Reading an antibody interface on a transcriptional regulator

A histidine sits amid lysines, acidic residues and leucines on the helical surface of this target, a transcriptional regulator. The binder is an antibody Fv. Every structure and binding effect described here is computed, not measured.

Target: MAKRNLHSVLFPKQRKILTHFGEDLLLATKQRGLTKKMLCERTGFDHKTVNKVFAGDPGVAIGTYLKIMAVLGMESNFSEVAAHDELGIKLQNIKLLEGSK

Starting design: VH: DVQLQESGPSLVKPSQTLSLTCSVTGDDVAVMRLSWIRKFPGNRLEYMGYVNSIGGTTYNPSLKSRISITRDTSKNQYYLDLNSVTTEDTATYYCANFRLDYWGQGTLVTVSA VL: DIVLTQSPATLSVTPGNSVSLSCRASQSVNDVLHWYQQKSHESPRLLIKFASELMSGIPSRFSGSGSGTDFTLSINSVETEDFGMYFCQQAFSNPPTFGGGTKLEIK

In silico complex, binder last:
Amino acid sequence: MAKRNLHSVLFPKQRKILTHFGEDLLLATKQRGLTKKMLCERTGFDHKTVNKVFAGDPGVAIGTYLKIMAVLGMESNFSEVAAHDELGIKLQNIKLLEGSK
Amino acid sequence: DVQLQESGPSLVKPSQTLSLTCSVTGDDVAVMRLSWIRKFPGNRLEYMGYVNSIGGTTYNPSLKSRISITRDTSKNQYYLDLNSVTTEDTATYYCANFRLDYWGQGTLVTVSA
Amino acid sequence: DIVLTQSPATLSVTPGNSVSLSCRASQSVNDVLHWYQQKSHESPRLLIKFASELMSGIPSRFSGSGSGTDFTLSINSVETEDFGMYFCQQAFSNPPTFGGGTKLEIK
Repeated sequence: MAKRNLHSVLFPKQRKILTHFGEDLLLATKQRGLTKKMLCERTGFDHKTVNKVFAGDPGVAIGTYLKIMAVLGMESNFSEVAAHDELGIKLQNIKLLEGSK
Repeated sequence: DVQLQESGPSLVKPSQTLSLTCSVTGDDVAVMRLSWIRKFPGNRLEYMGYVNSIGGTTYNPSLKSRISITRDTSKNQYYLDLNSVTTEDTATYYCANFRLDYWGQGTLVTVSA
Repeated sequence: DIVLTQSPATLSVTPGNSVSLSCRASQSVNDVLHWYQQKSHESPRLLIKFASELMSGIPSRFSGSGSGTDFTLSINSVETEDFGMYFCQQAFSNPPTFGGGTKLEIK
């Protein structure tokens, strides 16, 4: 069974953003006194999955990242990730105005 | 192959603002995170602060009233401003990435009347 | 601020011998402690992150251990290129802080 590998799909700049994300999650885990083993126990993920998250692996499901962030008490940071989008906000406002009329 | 290089004046008078530039090659300031660190005479190192990939800053509380770290993504540069300097600010100033695994060569700044 | 106390301040060693450098934190930093080498007229170089993780390109004669408040950097069979300053640094709590350093010099 071949695993999907997204490294060849992402440009280097995009991959680096995910690498930083994984590194930040690893640091936050350590700052809370949690080990990878404890994180596995609390999330139900195996060590391989947690290691991939800390590496910023693009093939790991977004829900897996969010669940790890939830254990760290950081899930609310995710709620605003896409909110700063002037075009998307503008298109949404047009649709809401159409619906309210 | 990321390279960081500090530049700026080597001598600054007391009460003035110390201003340094960190020039980046081999990476994009728009996605980087960068730290400033200084080393005093006598080998004491002090973490000064950092700027994140969207321009947000975190400063050492001991410097918070005097320090500003900024960037210009079009020039691929970072800047350090330290206001109201005294002779105690004489140090070698380094820029480094956020995790401190890539450092510039450092630049000595002397604060003297 | 978390104070890191390094000892000894100076360590004299004959090349080929092994040494251990100590770093003690004023409160627990878990394993969020890093080791740097700085040779004369050079910038610091990260050797070990998270107490024990050797950085790529660093010789295997370097190793780190410890957790909480007591940390050790060990160098097996010191080589002439190893002489210089060694600093520990915690990133557990803001602001990050550095130890005062240990100078490793030829005996």

Numbering runs sequentially along each chain. Binder residues are marked VH or VL, and unmarked residues belong to the target. Each mutant is made from and compared with the incumbent, the best design so far.

1. Q: Does VH R99→Y + VL V32→R hurt predicted binding? VH R99, in CDR-H3, forms a salt bridge with D24, lies along E23 and hydrogen-bonds to its backbone. VL V32, in CDR-L1, rests against K30. A: Yes, severely, and no reliable complex emerges. An arginine beside K30 may be repelled, but the two mutations cannot be judged separately.

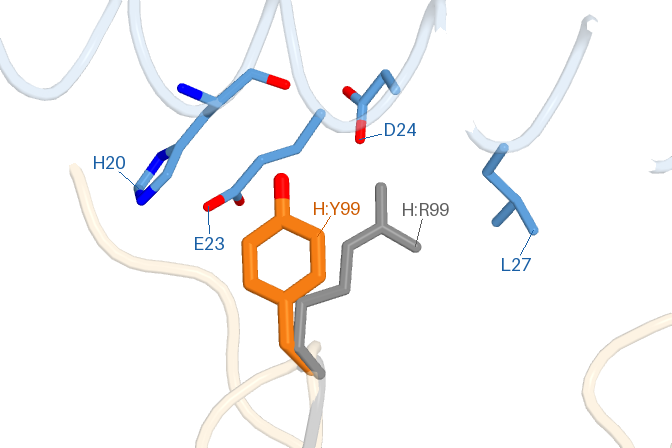
VH R99→Y is overlaid on the earlier pose near H20, E23, D24 and L27, with the old side chain gray, the new one orange and target residues blue. Each close-up shows one of several predicted models, with close polar atoms joined by dashes; a bond that most other predictions lack is treated as absent in the text.

2. Q: Is VH D27→Y + VL V32→D + VL A91→W predicted to bind less well than the incumbent? VH D27, in CDR-H1, pairs with K16, VL V32 contacts K30, and the backbone of VL A91, in CDR-L3, hydrogen-bonds to Q31. A: Yes, predicted binding is far weaker. The mutant has no dependable placement. A lost charge pair, a lost nonpolar contact or tryptophan's bulk could each contribute.

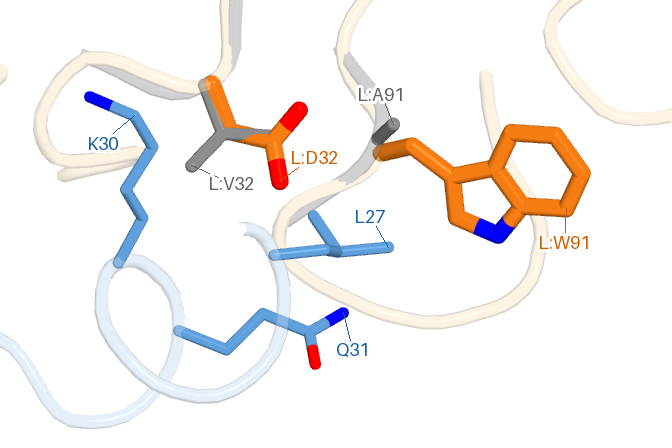
VL V32→D + VL A91→W, overlaid on the earlier pose beside L27, K30 and Q31.

3. Q: If we introduced VH A30→W + VH R33→Y + VL D31→Y, should we expect improvement? In CDR-H1, VH A30 grazes K13, while VH R33 lies against H20 and pairs with D24. VL D31 pairs with K30. A: No, expect a steep decline. The binding mode is unresolved, plausibly because neutral rings cannot replace the salt bridges.

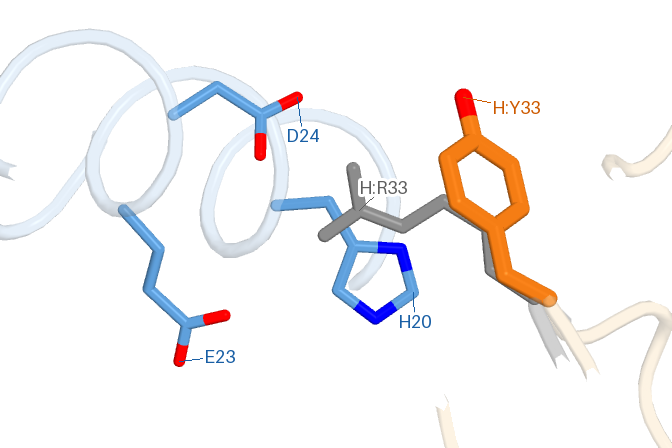
VH R33→Y, overlaid on the earlier pose beside H20, E23 and D24.

4. Q: Does VH D28→W hurt predicted binding? This CDR-H1 aspartate forms a salt bridge with K13. A: Yes, it hurts. Tryptophan only brushes K13 and the binder shifts, losing the contacts of VH V31 with K13, VH R33 with H20 and VL N30 with the K30 backbone. The small acid probably helps hold the binder in register.

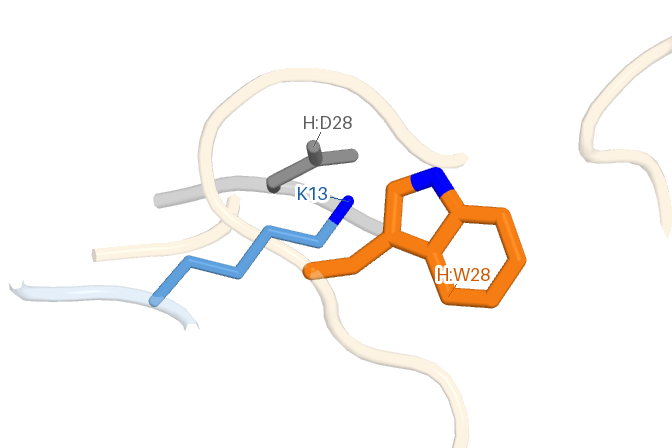
VH D28→W, shown with K13.

5. Q: Is VH R33→F + VL N30→S + VL F50→Y predicted to bind less well than the incumbent? VH R33 meets H20 and D24, VL N30 hydrogen-bonds to the K30 backbone, and VL F50, in CDR-L2, covers L26 and K30. A: Yes, predicted binding is much weaker, with no trustworthy pose. As in mutant 3, D24 loses its pairing with VH R33, a suspect that neither mutant isolates.

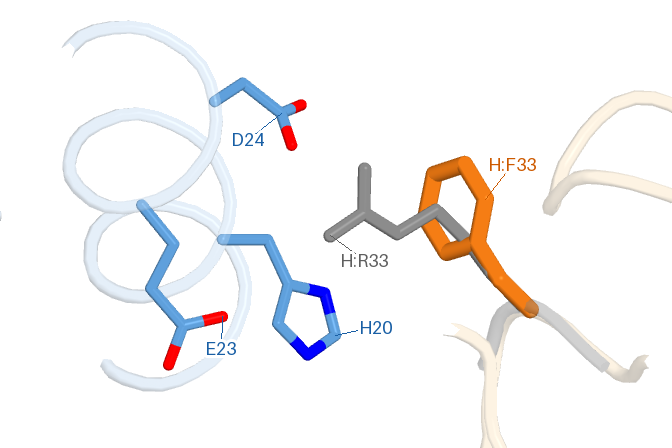
VH R33→F, overlaid on the earlier pose near H20, E23 and D24.

6. Q: If we introduced VH A30→Y + VH V31→A + VL V32→R, should we expect improvement? VH A30 skims K13, VH V31 nestles against K13 and I17, and VL V32 leans on K30. A: No, expect a large decline. The complex cannot be placed with confidence. Both valines give up nonpolar contacts that may matter, and the arginine from mutant 1 again falls under suspicion.

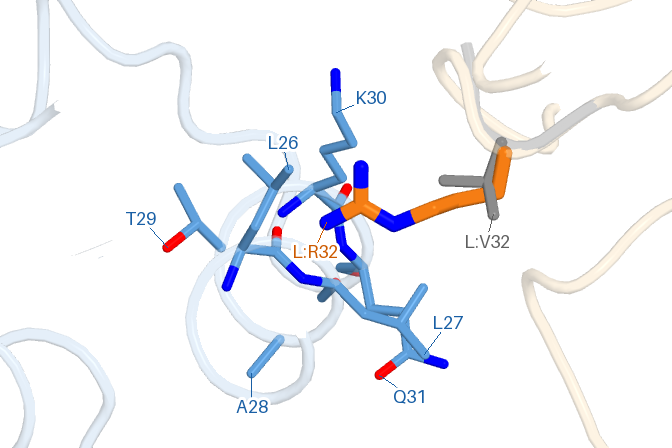
VL V32→R, overlaid on the earlier pose along the stretch from L26 to Q31.

7. Q: Does VL D31→P hurt predicted binding? This CDR-L1 aspartate lies against K30 and forms a salt bridge with it. A: Yes, it hurts. Proline still touches K30, and VL E53 takes over the salt bridge. However, VL F50 trades L26 for L27, and hydrogen bonds from VL N30 to K30 and VL F92 to Q31 disappear. The missing charge and proline's rigid backbone may both disturb the fit.

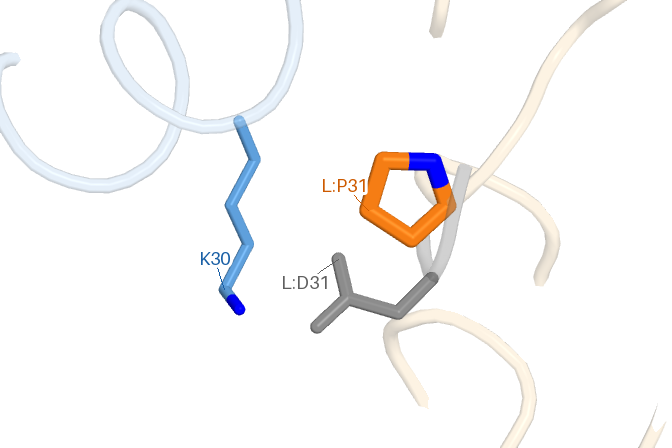
VL D31→P, shown with K30.

8. Q: Is VL F92→S predicted to bind less well than the incumbent? This CDR-L3 phenylalanine rests on Q31 and hydrogen-bonds to it through its own backbone. A: No; it is predicted to bind better, and this mutant becomes the incumbent. Serine makes only glancing contact with Q31, and VL F50 loses L26, so the contacts do not explain the gain. Perhaps a large nonpolar ring suits this polar spot poorly.

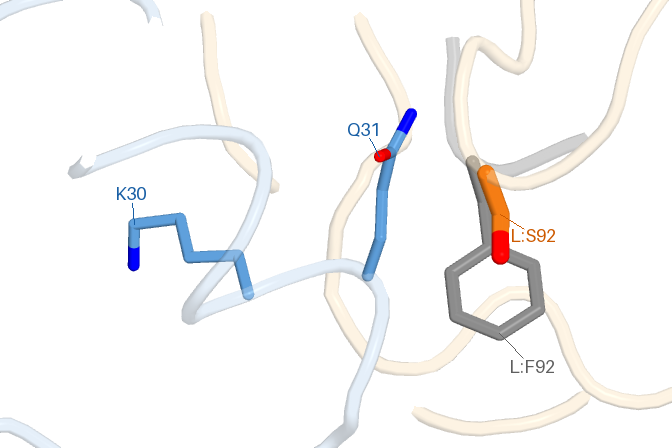
VL F92→S, shown with K30 and Q31.

9. Q: If we introduced VH D28→W + VH R33→S + VH R99→H, should we expect improvement? In the incumbent, VH D28 just reaches K13. Both arginines pair with D24, with VH R33 also touching H20 and VH R99 touching L27. A: No, expect a sharp decline, with no credible pose. Removing both positive partners of D24 is probably costly, and the tryptophan was already unfavorable alone.

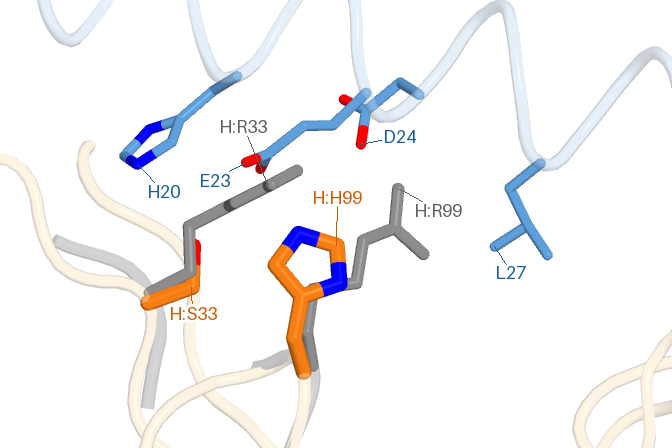
VH R99→H + VH R33→S, overlaid on the earlier pose near H20, E23, D24 and L27.

10. Q: Does VH A30→S + VH R99→Y + VL D31→E hurt predicted binding? VH A30 has no stable contact, VH R99 engages D24 and L27, and VL D31 pairs with K30. A: No, it helps, and all three mutations enter the incumbent. Serine hydrogen-bonds to K13, and glutamate keeps the K30 salt bridge. Tyrosine lies against E23 and L27, hydrogen-bonding to the D24 side chain and the backbones of E23 and D24. VL F50 gains L26 and L27, while VL N30 loses its bond to K30. Tyrosine's ring and hydroxyl seem suited to this partly nonpolar, partly acidic patch, though no mutation can claim the credit alone. Its presence here points to VL V32→R as the likelier problem in mutant 1.

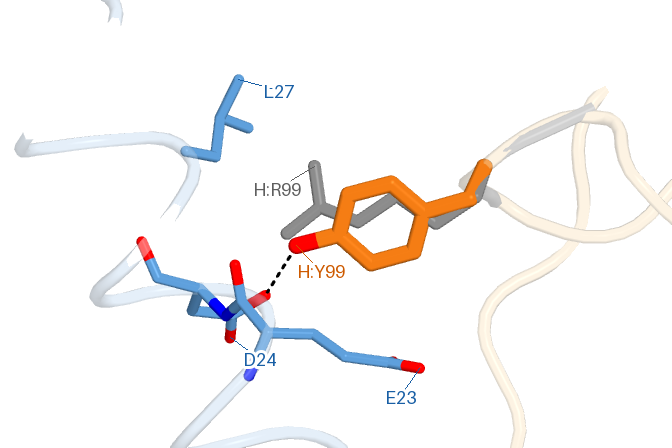
VH R99→Y, shown with E23, D24 and L27.

11. Q: Is VL E53→D predicted to bind less well than the incumbent? This CDR-L2 glutamate has no lasting contact with the target. A: No, predicted binding is comparable, and the incumbent stays. Aspartate makes no lasting contact either, so shortening the side chain presumably changes little.

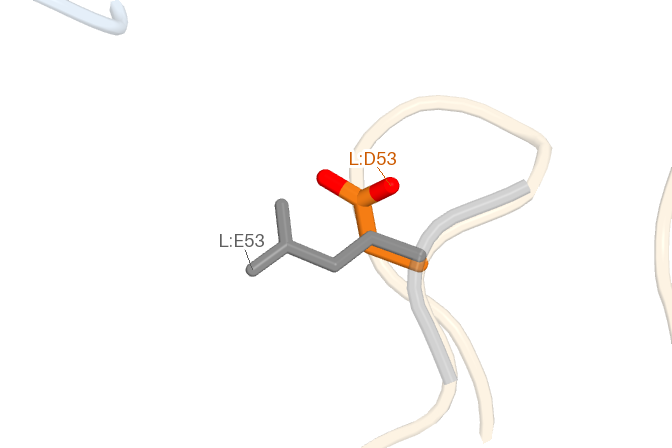
VL E53→D, with no target residue close enough to draw.

12. Q: If we introduced VH S30→L + VH V31→E + VH Y99→F, should we expect improvement? VH S30 hydrogen-bonds to K13. VH V31 contacts K13 and I17, and its backbone bonds to H20. VH Y99 engages E23, D24 and L27. A: No, expect a decline. Leucine merely brushes K13, glutamate lies along K13 and K16 without I17 or H20, and VH D28 loses its salt bridge to K13. Phenylalanine keeps the ring contacts but no hydrogen bonds. Losing both hydroxyls and the I17 contact probably adds up.

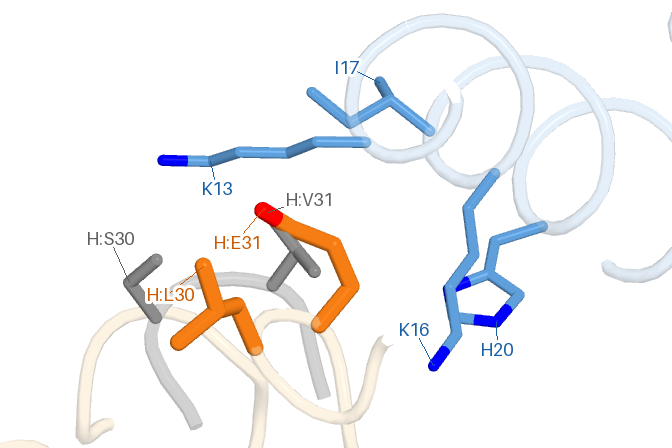
VH V31→E + VH S30→L, shown with K13, K16, I17 and H20.

13. Q: Does VH V31→Q + VH F98→N + VL A91→F hurt predicted binding? VH V31 meets K13, I17 and H20, VH F98 in CDR-H3 grazes D24 and L27, and the VL A91 backbone bonds to Q31. A: Yes, it hurts. Glutamine bonds to the K13 backbone and touches K16, but leaves I17 and H20. Asparagine finds no stable partner, while phenylalanine preserves the Q31 bond. VH S30 loses its bond to K13, and VH Y99 its bond to E23. As in mutant 12, a long polar side chain may be a poor substitute for valine beside I17.

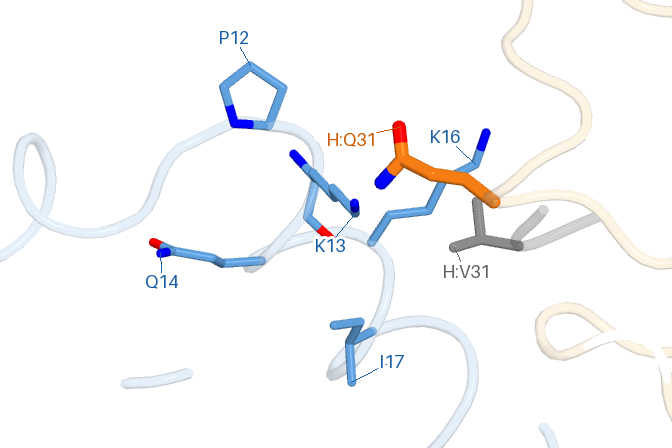
VH V31→Q, shown with P12, K13, Q14, K16 and I17.

14. Q: Is VL E53→D + VL S92→Q predicted to bind less well than the incumbent? VL E53 has no regular partner, and VL S92 only skims Q31. A: No; it is predicted to bind better, and both mutations join the incumbent. Aspartate remains unengaged, while glutamine lies against Q31 and hydrogen-bonds to its backbone. Since VL E53→D alone changed little, glutamine is the likely cause, apparently combining reach with a polar tip.

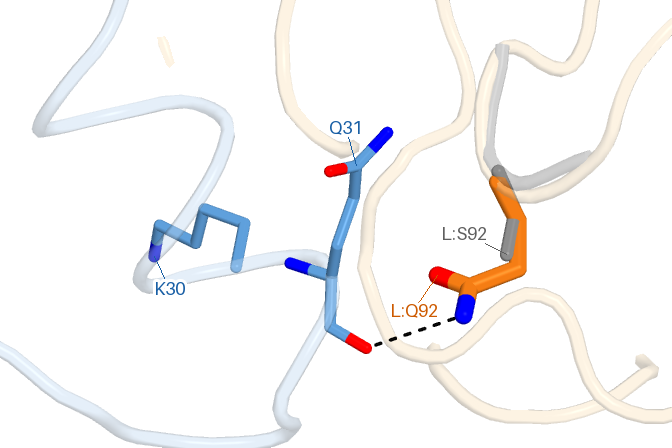
VL S92→Q beside K30 and Q31, with the old binder overlaid on the new pose.

15. Q: If we introduced VL V32→S, should we expect improvement? The valine sits against K30 and Q31. A: No, expect a decline. Serine makes only faint contact with L27, K30 and Q31. Valine's branched hydrocarbon probably fills this space better, which also fits the poor showing of mutants carrying arginine or aspartate here.

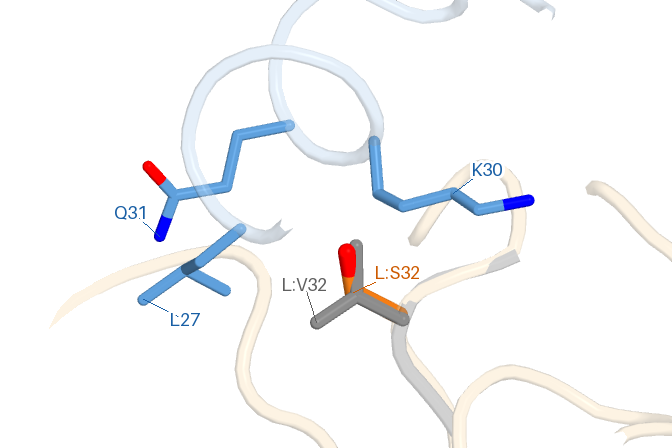
VL V32→S, shown with L27, K30 and Q31.

The best design overall is mutant 14, carrying VH A30→S + VH R99→Y + VL D31→E + VL E53→D + VL F92→Q relative to the start. It is predicted to bind far better than the starting design, with moderate confidence in the modelled interface.

Final design: VH: DVQLQESGPSLVKPSQTLSLTCSVTGDDVSVMRLSWIRKFPGNRLEYMGYVNSIGGTTYNPSLKSRISITRDTSKNQYYLDLNSVTTEDTATYYCANFYLDYWGQGTLVTVSA VL: DIVLTQSPATLSVTPGNSVSLSCRASQSVNEVLHWYQQKSHESPRLLIKFASDLMSGIPSRFSGSGSGTDFTLSINSVETEDFGMYFCQQAQSNPPTFGGGTKLEIK

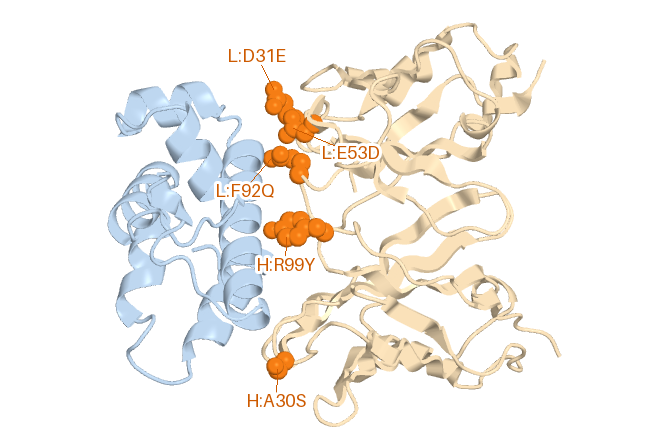
The whole final complex, with the target pale blue, the binder pale orange and side chains that differ from the start as orange spheres.

What does this target want from a binder? The predictions favor acids facing its lysines: VH D27 at K16, VH D28 at K13 and VL E31 at K30. At D24 they favor the charge of VH R33 alongside VH Y99, whose ring also covers E23 and L27. Nonpolar contacts come from VH V31 at K13 and I17, VL V32 at K30 and Q31, and VL F50 over L26, L27 and K30. Hydrogen bonds complete the interface, from VH S30 to K13 and from VL N30, VL Q92 and the VL A91 backbone to Q31.

The predictions argue most directly against tryptophan at VH 28, proline at VL 31 and serine at VL 32, and prefer glutamine to phenylalanine at VL 92. Replacing VH R33 or VH V31, or putting a charge at VL 32, also looks unfavorable, though that evidence comes only from combined mutations.